# Designing a minibinder for Sjogrens syndrome scleroderma autoantigen 1

The target is Sjogrens syndrome scleroderma autoantigen 1 from the TACK group, possibly a single domain of it.

Target sequence: MAEVKKMAEALKAGATMLAEPCPNCSSPLFRFKSGEVRCVSCEAVAKAAGEGELDELGSALQSLERKATRLLSEASKRLEASGSDVDATLALAERCLSILEKVRSIRRVPSKGAQ

Starting binder, 65 residues: SNLSPEEREDIRAYAELARNHLRFFRETGMAMPRNYFIMLVREVPDAFEKSPELRRLLREFRAAQ

Backbone model:
């Protein structure tokens, strides 16, 4: 569940956003009508972890990102070595970069008019 | 402008978040409210496209920097 959605839900419930940051994650704290002060961002992370919201797609993308990053590092090392197959190594590097670009595109594509 | 009731309620809450962060940024000069305004723009860009109020708040935010 997105962090911003949890903050919006707190406001809908009548909570007041405070200027005081959470000591754990630095997001704004909210005081609820009960008087309780909570960090909804920490709660959202804990709930997502407990619910397994790193679903099948998210887990696959994370795994692929790690593997592509490792292969890119290996390709970079091979390009430094004498006698490497440069064409195959560059092709591998290009595929890794394409995968990483696509993974980041799938995760977030914010609309921007701001700096 | 054909927003579902749920979308309208969400946009109202996002506008309140944006107003709060902008107010705190103006009052304190702290990085936290500025960074969270930027995060709001990044996380719910569709709300900014659909809401004249959020677009106005973004213009005010840019002017305050």
């Amino acid at each position: 569940m997105a962090e911003v959605k949890k903050m919006a839900e707190a406001l809908k419930a009548g909570a007041t956003m405070l200027a005081e940051p959470c000591p754990n994650c630095s997001s704004p704290l909210f005081r609820f009508k009960s008087g309780e002060v909570r960090c909804v961002s920490c709660e959202a992370v804990a709930k997502a972890a407990g619910e397994g919201e790193l679903d099948e797609l998210g887990s696959a993308l994370q795994s692929l990102e790690r593997k592509a990053t490792r292969l890119l590092s290996e390709a970079s090392k091979r390009l430094e070595a004498s006698g490497s197959d440069v064409d195959a190594t560059l092709a591998l590097a290009e595929r890794c970069l394409s995968i990483l670009e696509k993974v980041r595109s799938i995760r977030r594509v914010p609309s921007k008019g701001a700096q | 402008s054909n927003l579902s009731p749920e979308e309208r309620e969400d946009i109202r809450a996002y506008a309140e978040l944006a107003r709060n962060h902008l107010r705190f940024f103006r009052e304190t000069g702290m990085a936290m409210p500025r960074n969270y305004f930027i995060m709001l723009v990044r996380e719910v860009p569709d709300a900014f496209e659909k809401s004249p109020e959020l677009r106005r708040l973004l213009r005010e935010f840019r002017a305050a920097q």

The site spans a target helix, including V4, M7, A8, L11 and K12, and loops carrying M17, A19, P21 and P28. All structures and outcomes here come from computation, with nothing measured experimentally.

Each round alters the reference, the best design so far, and changes carry forward only where stated. Changed residues are the binder's, and the partners they touch are the target's.

## The target's helix and loops

Problem 1. L17, in binder helix 1, packs against M7, A8 and L11, while R62 has no steady partner. What do L17G and R62K do?

Solution. The variant is predicted to bind more weakly and has no reliable pose. Glycine probably empties a hydrophobic contact and loosens the helix, though R62K may contribute.

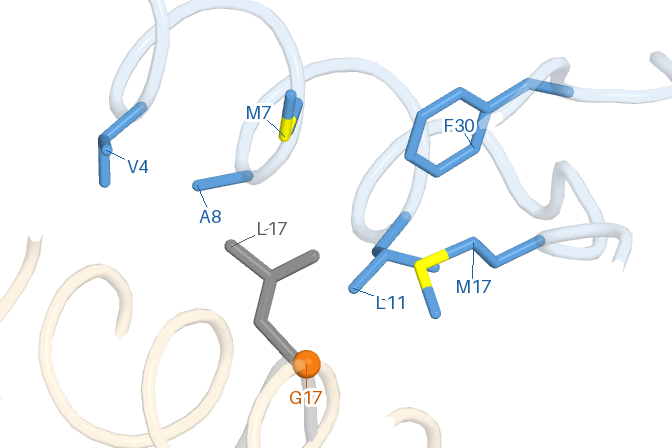
L17G is overlaid on the earlier pose near M7, A8 and L11, with the old side chain gray, the new orange and target residues blue. Only one of the repeated predictions is pictured each time, with dashes for its possible hydrogen bonds; the text goes by what most predictions agree on, which may be fewer bonds.

Problem 2. H21 in helix 1 touches M17 and P28, and P33 in helix 2 has no regular contact. How do H21N and P33F fare?

Solution. Predicted binding is much tighter, and both changes enter the reference. N21 only grazes M17, but F33 packs against M17, A19 and P28, while binder M30 and M32 reach P21. The ring covering this nonpolar patch is the likelier cause.

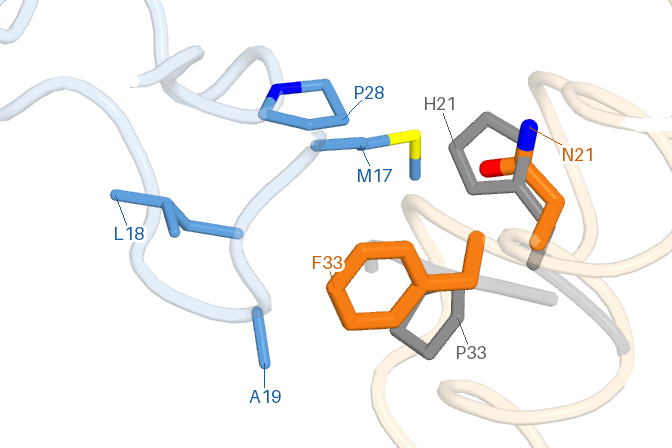
P33F and H21N are shown with target M17, A19 and P28.

Problem 3. In helix 2, M32 rests on P21, S27 and P28, and M39 on V4. What follows from M32Y and M39R?

Solution. This pair is predicted to bind far more weakly. Y32 hydrogen-bonds to the A19 backbone and keeps P21 but leaves S27 and P28. R39 forms a salt bridge with E3, while binder L17 loses V4. The polar gains apparently cannot repay the lost packing.

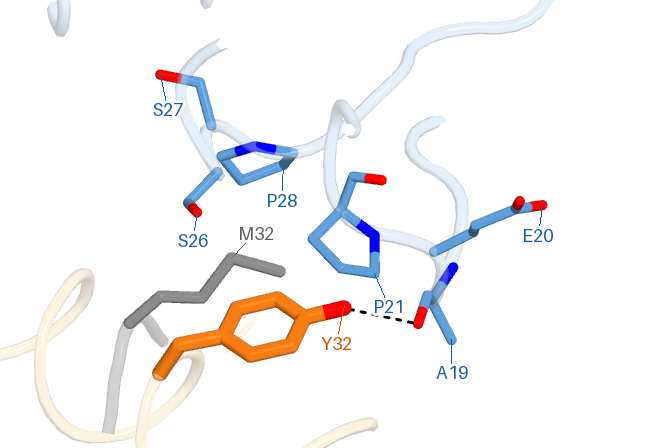
M32Y is shown with target A19, P21, S27 and P28.

Problem 4. In helix 1, D10 forms a salt bridge with K12 near the target's like-charged E9, and N20 touches M17. Do D10E and N20Y matter?

Solution. Predicted binding is essentially unchanged. E10 keeps both charge interactions, and Y20 adds L11 and T16, so a wider contact need not help.

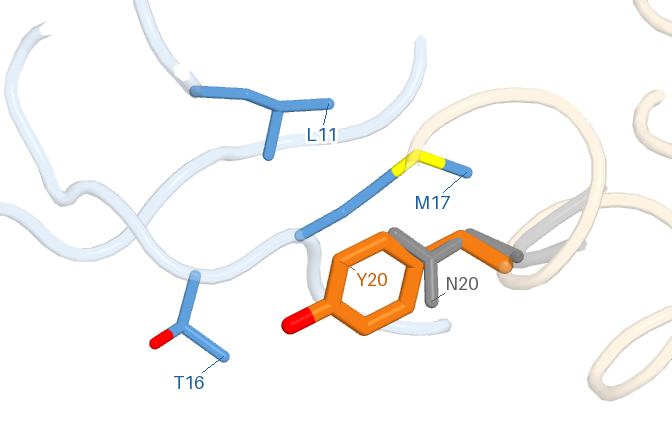
N20Y is shown with target L11, T16 and M17.

## Around target V4 and M17

Problem 5. Y14 in helix 1 packs against A8, and E43 in helix 2 against M1 and V4. What about Y14L with E43Y?

Solution. The model predicts weaker binding. L14 only brushes V4 and A8, Y43 keeps just M1, and binder L17 loses V4. Thinner coverage of the target helix may be responsible.

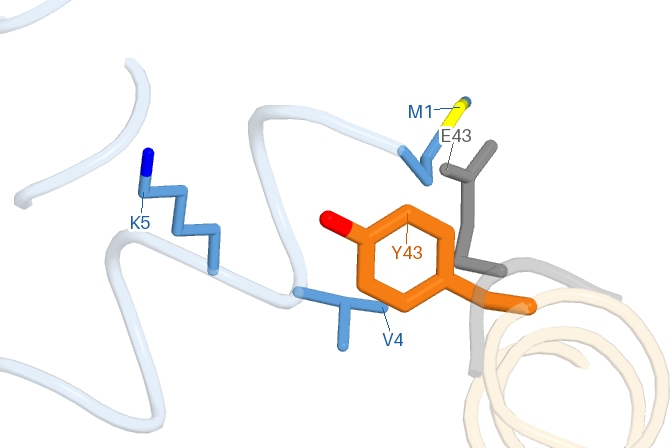
E43Y is shown with target M1, V4 and K5.

Problem 6. D10 pairs with K12, and M39 lies against V4. What happens with D10E and M39I?

Solution. The prediction hardly moves. E10 and I39 only skim their partners, suggesting that neither original contact is essential.

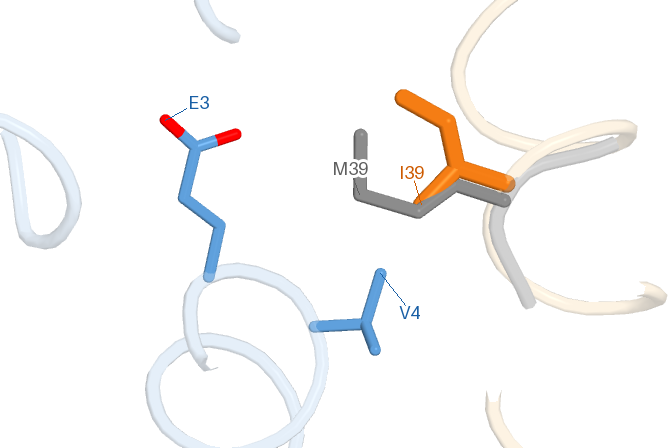
M39I is shown with target E3 and V4.

Problem 7. M39 and its neighbor L40 both touch V4. What is the effect of M39R and L40R?

Solution. Much weaker binding is predicted. R39 has no steady partner, while R40 keeps V4 and forms a salt bridge with E3. Binder L17 loses V4, and M32 loses S27 and P28. Adjacent positive charges beside a hydrophobic valine may shift the binder.

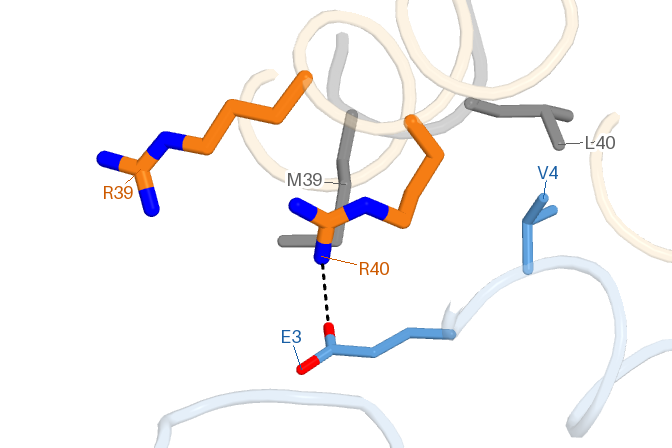
L40R and M39R are shown near target E3 and V4, with the old binder overlaid on the new pose.

Problem 8. N21 grazes M17, and V41 in helix 2 has no lasting contact. How do N21L and V41A compare?

Solution. The design is predicted to bind more tightly and becomes the reference. L21 packs against M17, binder M32 gains S26, and A41 stays off the target. Leucine plausibly suits the greasy methionine better than an amide does, although V41A could help indirectly.

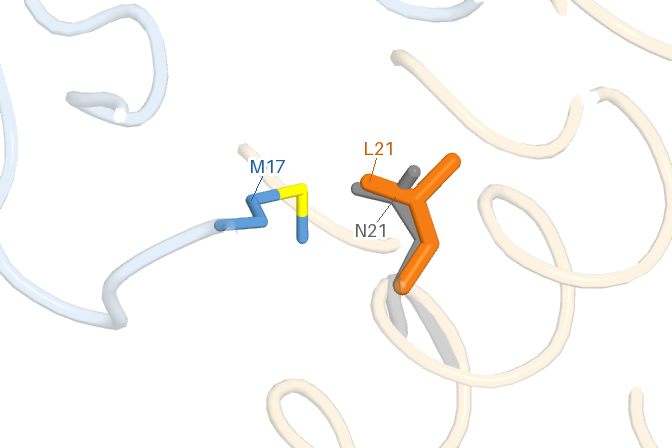
N21L is shown beside target M17, with the old binder overlaid on the new pose.

## Along the binder's first two helices

Problem 9. In helix 1, binder E9 touches K12, and L17 now contacts V4, M7 and L11. What comes of E9P and L17V?

Solution. Predicted binding becomes far weaker. P9 scarcely reaches K12, and V17 trades V4 for A8. Binder D10 loses its salt bridge, and F33 loses M17. Proline may distort the helix, and valine may be too short.

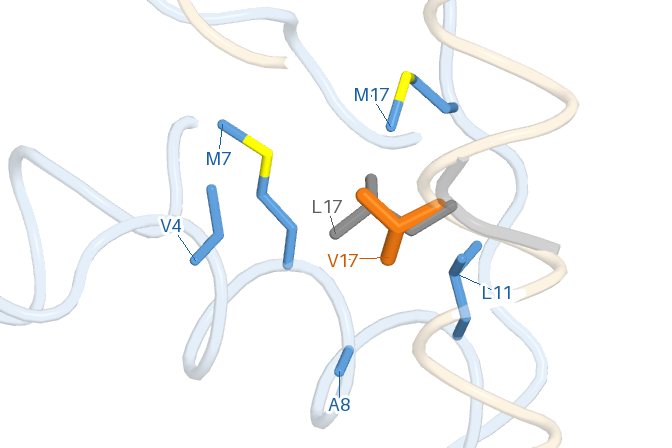
L17V is shown with target V4, M7, A8 and L11.

Problem 10. F24 in helix 1 covers M17, L18 and A19, while R42 in helix 2 has no steady partner. What do F24N and R42E bring?

Solution. They are predicted to weaken binding. N24 makes only glancing contact with M17 and A19, and E42 stays off the target. A small amide probably cannot replace the ring's broad nonpolar face.

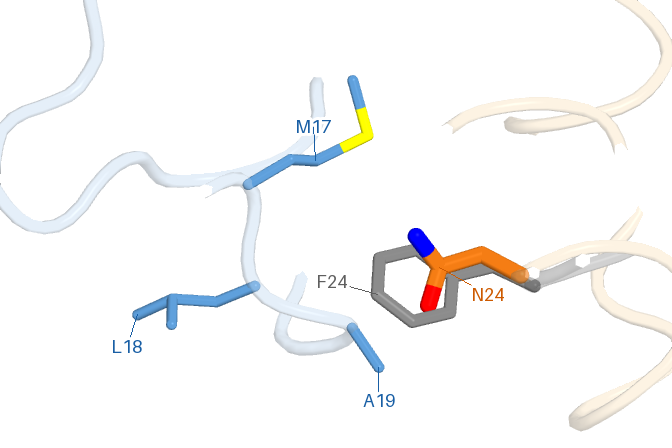
F24N is shown with target M17, L18 and A19.

Problem 11. F33 sits on M17, A19 and P28, and P45 in helix 3 lacks a regular contact. How do F33L and P45M perform?

Solution. The variant is predicted to bind much more weakly, with no trustworthy pose. Leucine may underfill the ring's space, echoing round 2, but losing the proline could also disturb the fold.

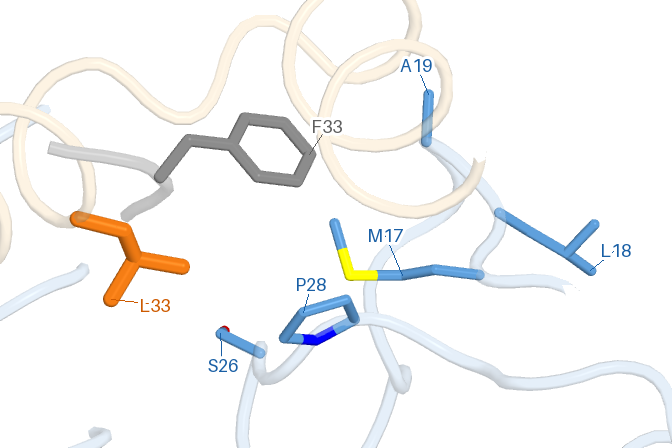
F33L is overlaid on the earlier pose near target M17, A19 and P28.

Problem 12. D10 pairs with K12, and L17 meets V4, M7 and L11. What results from D10A and L17Q?

Solution. Far weaker binding is expected, and the pose is again uncertain. Since round 6 tolerates losing the salt bridge, polar glutamine among hydrophobic partners is the stronger suspect.

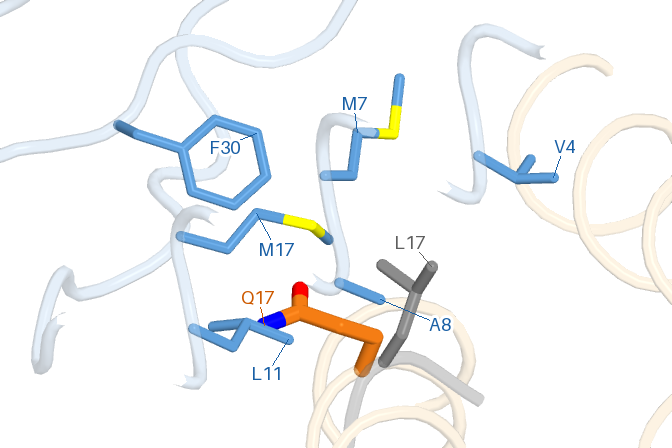
L17Q is overlaid on the earlier pose near target V4, M7 and L11.

Problem 13. A13 in helix 1 faces A8 and K12, and L40 touches V4. What do A13I and L40I do?

Solution. Together they are predicted to bind much more weakly. I13 adds L11 and I40 keeps V4, but binder L17 loses V4. Extra bulk at 13 or altered branching at 40 may push the helices apart.

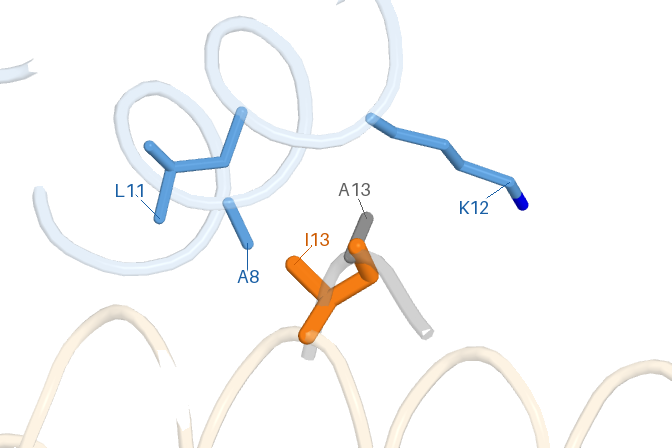
A13I is shown with target A8, L11 and K12.

Problem 14. Binder E9 lies against K12, and L40 against V4. What about E9K with L40W?

Solution. Predicted binding weakens sharply. Both new residues keep their partners, yet binder L17 and M39 lose V4, and Y36 loses E3. Tryptophan may crowd its neighbors away, and lysine could repel K12.

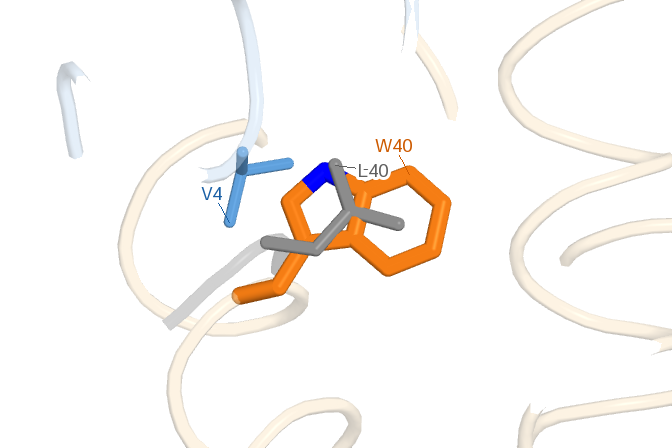
L40W is shown with target V4.

## Near target P21 and K12

Problem 15. M30, in a binder loop, touches P21, while R42 has no steady partner. How do M30L and R42Y fare?

Solution. Binding is predicted to stay about level. L30 keeps P21 and Y42 remains off the target, so either nonpolar chain seems adequate at 30.

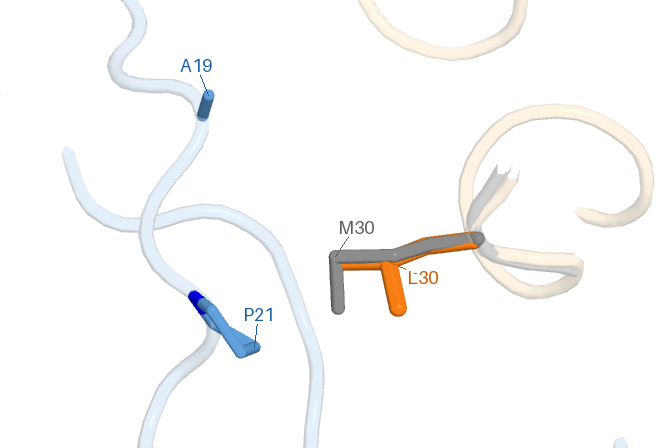
M30L is shown near target A19 and P21, with the old binder overlaid on the new pose.

Problem 16. Binder E9 touches K12, and M39 touches V4. What follows from E9R and M39A?

Solution. No real change in binding is predicted. R9 brings like charge close to K12 and A39 hardly reaches V4, but binder E6 and E43 gain salt bridges with K12 and K5 respectively, perhaps compensating. This tolerance points toward tryptophan as the larger problem in round 14.

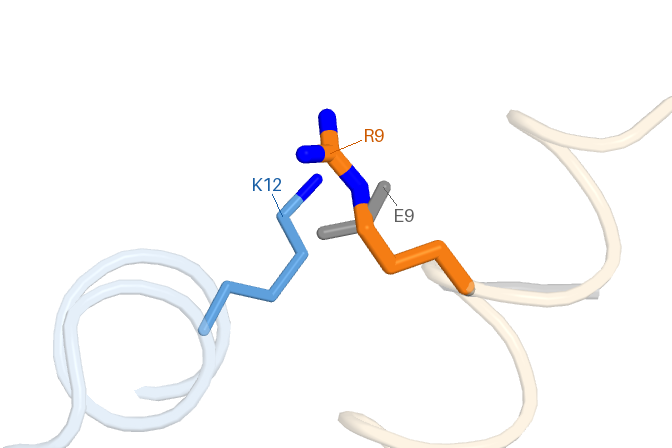
E9R is shown with target K12.

## What the target wants

The best design comes from round 8. It carries H21L, P33F and V41A, and is predicted to bind much more tightly than the start.

Final sequence: SNLSPEEREDIRAYAELARNLLRFFRETGMAMFRNYFIMLAREVPDAFEKSPELRRLLREFRAAQ

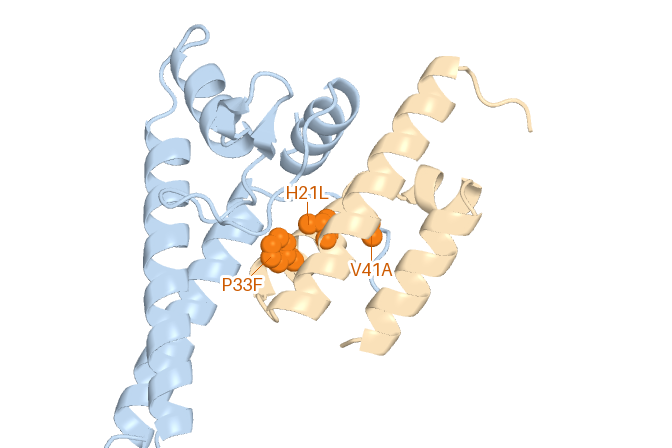
The final complex shows the target in pale blue, the binder in pale orange and the side chains differing from the start as orange spheres.

Because changes come in pairs, individual roles are inferences. The predictions favor hydrophobic coverage of two patches. On the target's loops, that means aromatic rings at binder positions 24 and 33, leucine at 21 against M17, and methionine at 32 along P21 and P28. On the target's helix, it means leucines at 17 and 40, a small residue at 13, and probably Y14. Binder Y36, never varied, spans both patches.

Binder positions 10, 20, 30 and 42 accept some substitutions, as do 9 (arginine) and 39 (isoleucine or alanine). The predictions argue against shortening L17 or making it polar, replacing either phenylalanine ring, putting proline at 9, and placing arginine or great bulk beside target V4. Many weaker variants lose the contact between binder L17 and target V4, and new polar bonds do not appear to make up for such lost packing.